# Minibinder mutants against a Prevotellaceae leucine-rich repeat protein

The target is a leucine-rich repeat domain-containing protein from Prevotellaceae.

Target sequence: SAFSGCSGLTSLTLPSSVTSIGESAFSGCSGLTSLTLPSSVSSIGESAFSGCSGLSSIYVNWESPLSIDASTFEDANTGKCILYVPKGTYDDYWISNWGIFENIVEYDPTGIDHITTSGEAKEISRYAADGQRLEVPAKGLNIVKYSDGCVKKVVVQ

Starting binder: QPPKRPISEKEIRLEAKDWMESVIEENGIKSDKELDKVLDEFRKKFFIKYLKENYVMPGIEKIAEEAFDMIRSIFLIRLKNRQ

Predicted structure:
Amino acid sequence: SAFSGCSGLTSLTLPSSVTSIGESAFSGCSGLTSLTLPSSVSSIGESAFSGCSGLSSIYVNWESPLSIDASTFEDANTGKCILYVPKGTYDDYWISNWGIFENIVEYDPTGIDHITTSGEAKEISRYAADGQRLEVPAKGLNIVKYSDGCVKKVVVQ
Amino acid sequence: QPPKRPISEKEIRLEAKDWMESVIEENGIKSDKELDKVLDEFRKKFFIKYLKENYVMPGIEKIAEEAFDMIRSIFLIRLKNRQ
Repeated sequence: SAFSGCSGLTSLTLPSSVTSIGESAFSGCSGLTSLTLPSSVSSIGESAFSGCSGLSSIYVNWESPLSIDASTFEDANTGKCILYVPKGTYDDYWISNWGIFENIVEYDPTGIDHITTSGEAKEISRYAADGQRLEVPAKGLNIVKYSDGCVKKVVVQ
Repeated sequence: QPPKRPISEKEIRLEAKDWMESVIEENGIKSDKELDKVLDEFRKKFFIKYLKENYVMPGIEKIAEEAFDMIRSIFLIRLKNRQ
């Protein structure tokens, strides 16, 4: 349990190289409010997130819900925390042990994986930090406007 | 008697969910202990009997028992966590 009892941890996005989360790995991380679990994770140990009483959002990306133990989120904020699940999977998550979360919302996972693939929104303009119009991505801060009205700040390496 | 229909394991779990939600709402249940008490009165046999009378599936009784117990535990955990 590498991070057991870490009250200072507020946001956790595990890298895609992580394939398992050990027993009690984040037990007692009561300051954790946001959790993103990559689809590369194929097992989550007992009590892995027990006592994460501050959780307000969890993003998962499995098309078929990963099996979890009833103890995985024991004493967590399952009554108010929002579990974000891939579009089309609501019922599957509800009828699994993930159904302990009372607020399950479907989302499009393309934005969570840092992959900017969108079937509905297209880039329409892009600007450098100084306001110069860019025709292609440029190294540094890019301000990107999309067809749905969203504006995103992207750091191009 | 209407002819029995096929059903999948996923559909049995969804039926258990709908049934349990109705029990909670109809009886005004607010705690895990209160739910357990009501479930003793409404026994999972009513749910299993309903499925056997309306659906065809090999091993339906065992699968329905497992589905009911899973959905029951979800609601018990939800109610306990609210306290």

Nothing here rests on binding measurements: every structure and every effect is a prediction.

## L to D at position 14

L14, in helix 1 of the starting binder, lies against target D91 and I95. With aspartate in its place, computed binding goes down sharply, and the starting binder remains the baseline. The mutant has no reliably modelled pose. A negative charge is probably unwelcome between the target's acidic D91 and nonpolar I95.

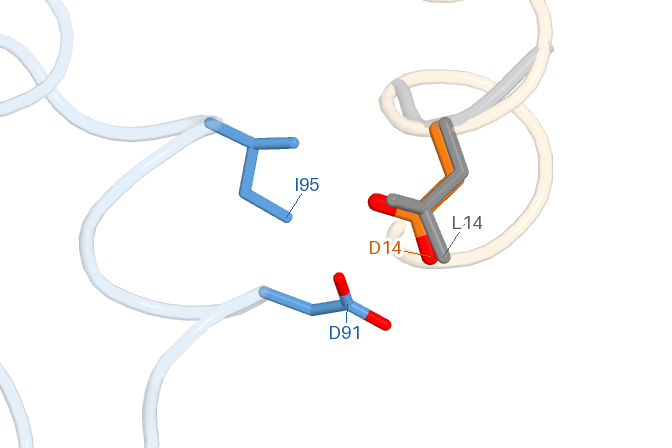
L to D at position 14, overlaid on the baseline pose, with the old side chain gray, the new one orange, and target D91 and I95 blue. The close-ups each come from a single predicted structure, whose polar contacts are dashed; the discussion ignores those that don't recur across predictions.

## R to V at position 13

Binder R13, also in helix 1, rests on target I95. The valine mutant is predicted to bind worse. Valine still touches the same residue, but its short side chain may cover it less well than arginine's long aliphatic stem.

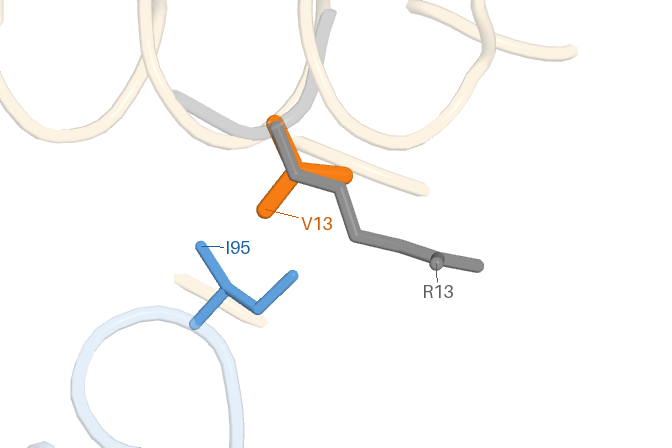
R to V at position 13 beside target I95, in the mutant's pose.

## S to N at position 73

Binder S73, in helix 4, makes no lasting contact with the target. Asparagine here is predicted to improve binding and enters the baseline. It only grazes target A70, but the pose shifts: binder R13 hydrogen-bonds to the target I95 backbone, binder I74 meets target W94, and binder N81 meets target G79, while binder R78 leaves target I100. The gain probably comes from this reseating.

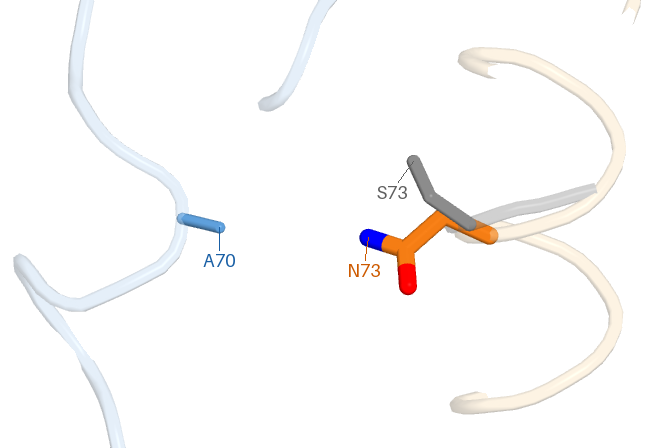
S to N at position 73, with target A70.

## R to N at position 78

Binder R78, in helix 4, lies against target W94 and E102 and hydrogen-bonds to the backbone of target G99 and F101. With asparagine, the modelled interaction gets much weaker. The new residue bonds instead to target T78 and the target I100 backbone. The binder shifts, gaining some contacts but losing links from its R13, I71 and I74 to target W94 or I95. Asparagine seems too short to reach arginine's partners.

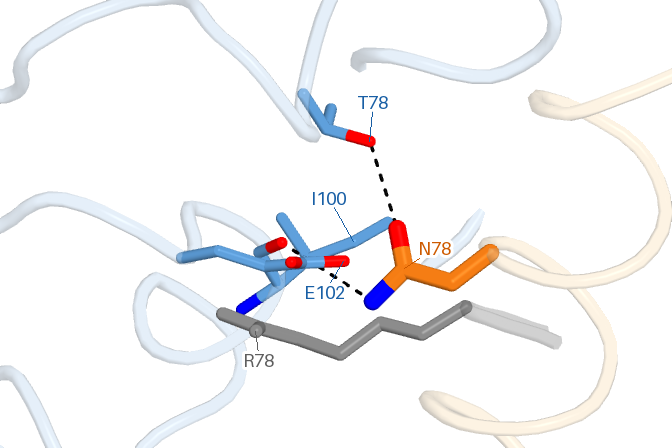
R to N at position 78 in the mutant's pose, with target T78, I100 and E102.

## I to V at position 77

Binder I77, in helix 4, contacts target I100. Trimming it to valine is expected to enhance affinity, and the mutation is kept. Valine retains that contact, while the pose adjusts and binder L14 leaves target D91. The smaller side chain may let the helix settle more comfortably.

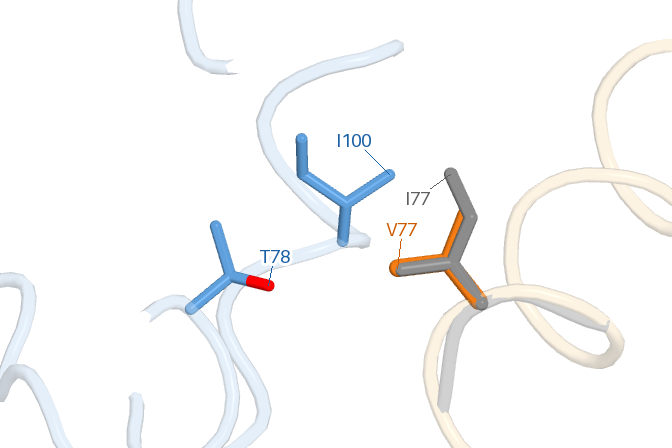
I to V at position 77 in the mutant's pose, with target T78 and I100.

## R to W at position 78

Tryptophan replaces binder R78, which touches target W94 and E102 and bonds to the target backbone at G99 and F101. Computed binding goes down. The ring keeps both packing contacts and the G99 bond and adds target I100, but the F101 bond disappears. Extra packing apparently does not repay the loss of that bond and of the positive charge.

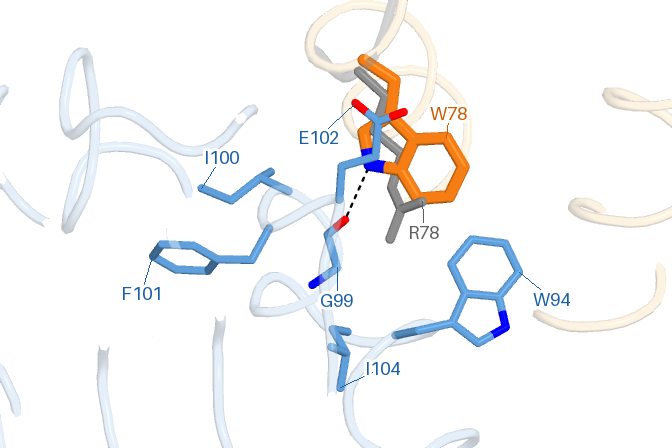
R to W at position 78 among target W94, G99, I100, F101, E102 and I104.

## R to K at position 82

Binder R82, in helix 4, forms a salt bridge with target E102. The change to lysine is predicted to impair binding. Although still positive, the side chain now only brushes that glutamate, suggesting that the pairing depends on arginine's reach and broad guanidinium group.

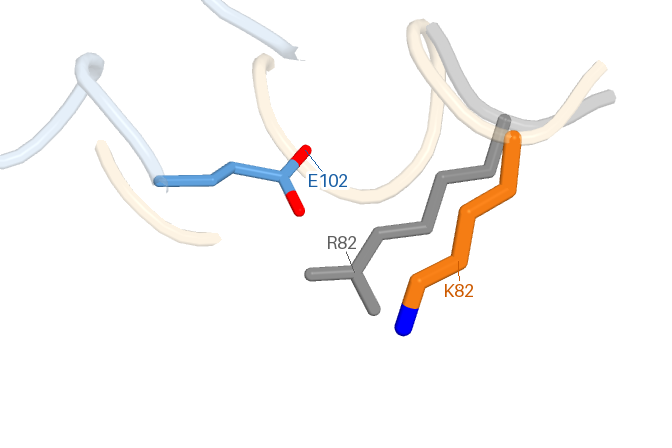
R to K at position 82 near target E102, in the mutant's pose.

## F to A at position 75

Binder F75, in helix 4, sits against target W94. The alanine mutant is predicted to bind far worse. It has no steady contact at this position, and removing the ring likely leaves a gap beside the target tryptophan.

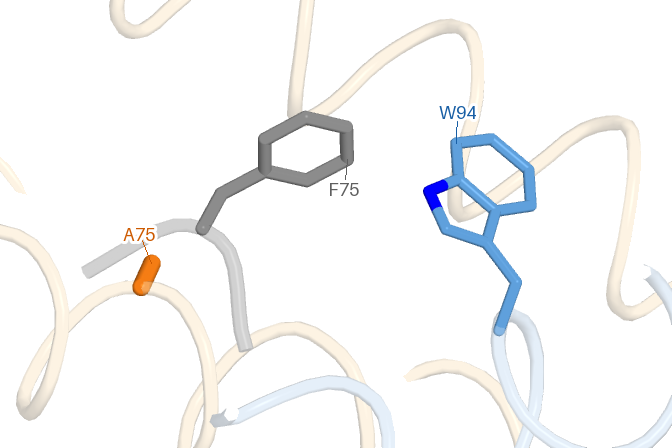
F to A at position 75, with target W94.

## L to F at position 14

In the current baseline, binder L14 touches only target I95. Phenylalanine is expected to reduce affinity greatly. The ring contacts target D91 and I95, but the binder moves: despite new contacts elsewhere, its I71 loses target I95, and its I74 and R78 lose target W94. Together with the aspartate mutant, this suggests a site suited to a nonpolar residue of moderate size.

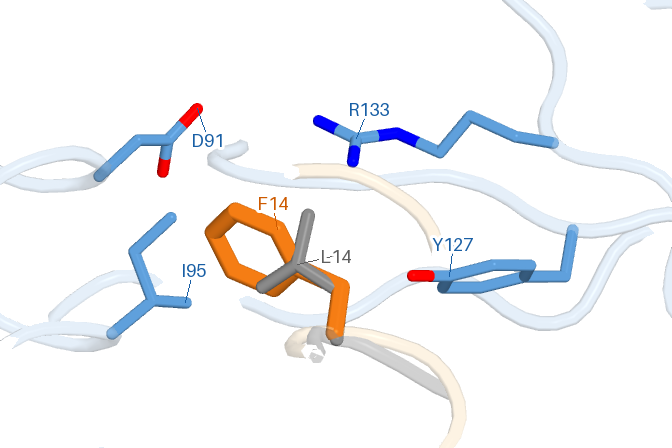
L to F at position 14 in the mutant's pose, with target D91, I95, Y127 and R133.

## R to F at position 78

Phenylalanine takes the place of binder R78, with its two bonds to the target backbone and its packing against target W94 and E102. The modelled interaction becomes far weaker. The ring touches target W94, G99, I100 and E102 but makes neither hydrogen bond. Tryptophan keeps one of these bonds and loses less, whereas asparagine keeps neither, so these particular bonds appear to matter more than added packing.

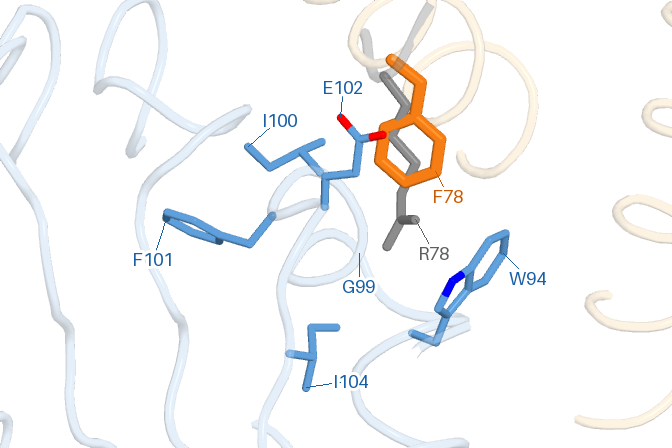
R to F at position 78 among target W94, G99, I100, F101, E102 and I104.

## K to F at position 17

Binder K17, in helix 1, lies along target W94. On mutation to phenylalanine, computed binding drops steeply. The ring reaches both W94 and I95 of the target, and the pose changes. Other contacts form, but binder R13 loses its backbone bond, binder I71 leaves target I95, and binder I74 leaves target W94. The ring may crowd out the binder's other side chains.

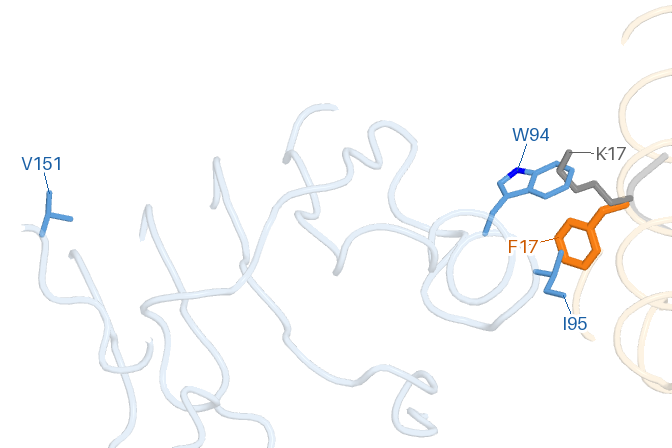
K to F at position 17, with target W94, I95 and V151.

## I to L at position 74

Binder I74, in helix 4, fits against target W94 and G99. Its isomer leucine is predicted to impair binding. Leucine contacts target N97 instead. In the shifted pose, binder K17 and D18 gain hydrogen bonds to target W94, but the binder's R13 backbone bond and its I71 and F75 contacts go. Since size is unchanged, branching probably decides the fit.

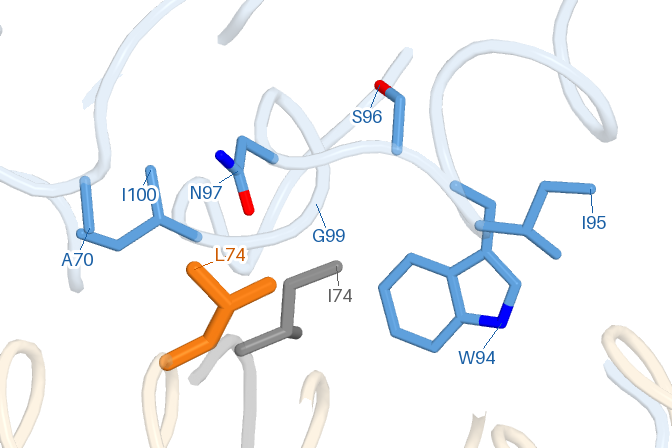
I to L at position 74, with target A70, W94, I95, S96, N97, G99 and I100.

## N to Y at position 27

Binder N27, in helix 1, has no persistent target contact. With tyrosine, computed binding goes up, and this mutant becomes the baseline. Tyrosine makes no steady contact either, so the contacts do not explain the gain.

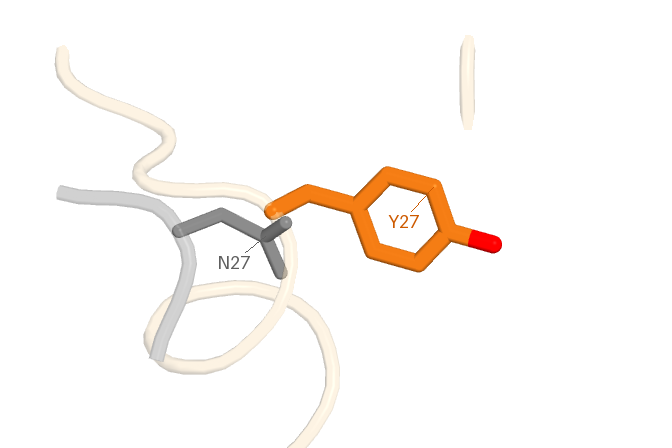
N to Y at position 27, with no target residue near enough to show.

## I to F at position 71

Binder I71, in helix 4, touches target I95. Phenylalanine makes the modelled interaction much weaker. It contacts target W94 as well as I95, but the pose shifts: binder R13 loses its backbone bond, and binder I74 replaces V77 against target I100. The larger side chain likely pushes the binder out of its preferred seat.

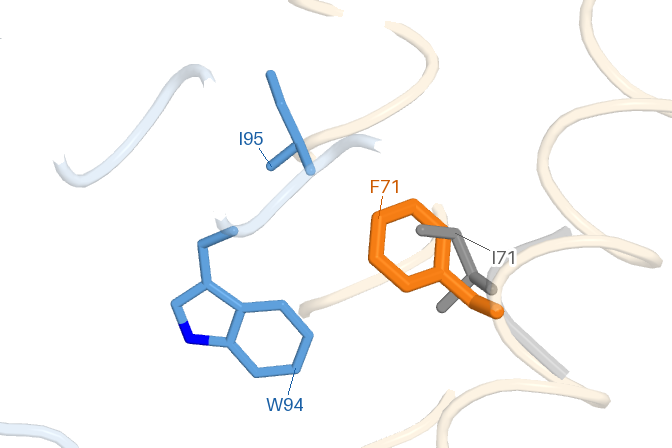
I to F at position 71 in the mutant's pose, with target W94 and I95.

## K to I at position 17

Isoleucine replaces binder K17, a neighbor of target W94. This mutant is predicted to bind much worse. Isoleucine touches target W94 and I95, and binder N81 gains a bond to target E102, but binder M70, I71 and I74 lose target N97, I95 and W94, respectively. Both hydrophobic replacements thus disturb helix 4 contacts, suggesting that slender, flexible lysine fits this space better.

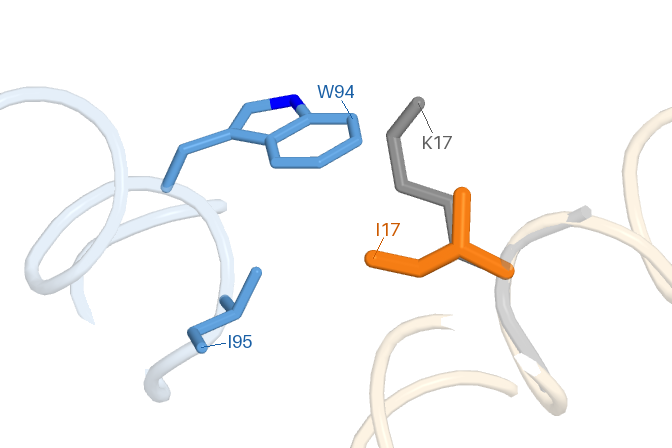
K to I at position 17 in the mutant's pose, with target W94 and I95.

## V to L at position 77

Binder V77 rests against target I100. Leucine is expected to reduce affinity by a large margin. It touches the same residue, so the contacts alone give no explanation. The order of valine, then isoleucine, then leucine suggests a preference for a compact, beta-branched side chain.

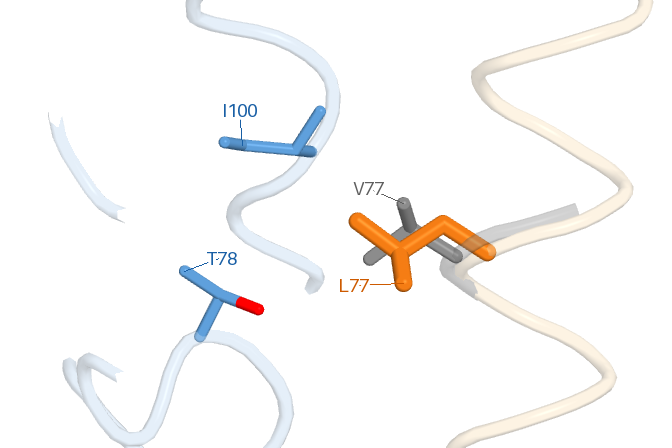
V to L at position 77, with target T78 and I100.

## The resulting design

The best design carries N to Y at position 27, S to N at position 73 and I to V at position 77. It is predicted to bind far better than the starting binder, with a confidently modelled interface.

Final binder: QPPKRPISEKEIRLEAKDWMESVIEEYGIKSDKELDKVLDEFRKKFFIKYLKENYVMPGIEKIAEEAFDMIRNIFLVRLKNRQ

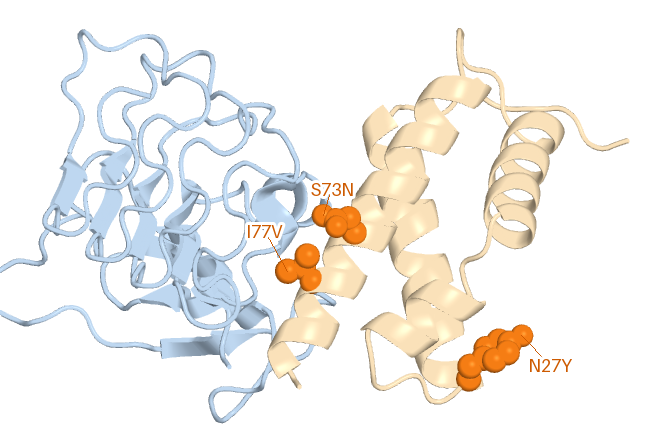
The final complex, with the target pale blue, the binder pale orange and the side chains that differ from the start as orange spheres.

## What the predictions favor

The predictions favor a binder whose helices 1 and 4 fit closely around target W94, I95 and I100. Binder L14, I71, I74 and V77 supply aliphatic side chains of particular size and branching, and F75 supplies an aromatic ring. Long, flexible residues suit binder positions 13 and 17.

Among polar contacts, arginine is preferred at binder position 78, for the target backbone at G99 and F101, and at position 82, for target E102. Binder K10 pairs with target D92 and binder N81 with target T78, though neither is varied. Binder N73 and Y27 help with little or no direct contact.

The changes to avoid are a negative charge at binder position 14, aromatic bulk at 14, 17 or 71, isoleucine at 17, leucine at 74 or 77, loss of the ring at 75, and replacement of the arginines at 13, 78 or 82. A side chain that touches more of the target can still lower predicted affinity when hydrogen bonds or neighboring contacts are lost.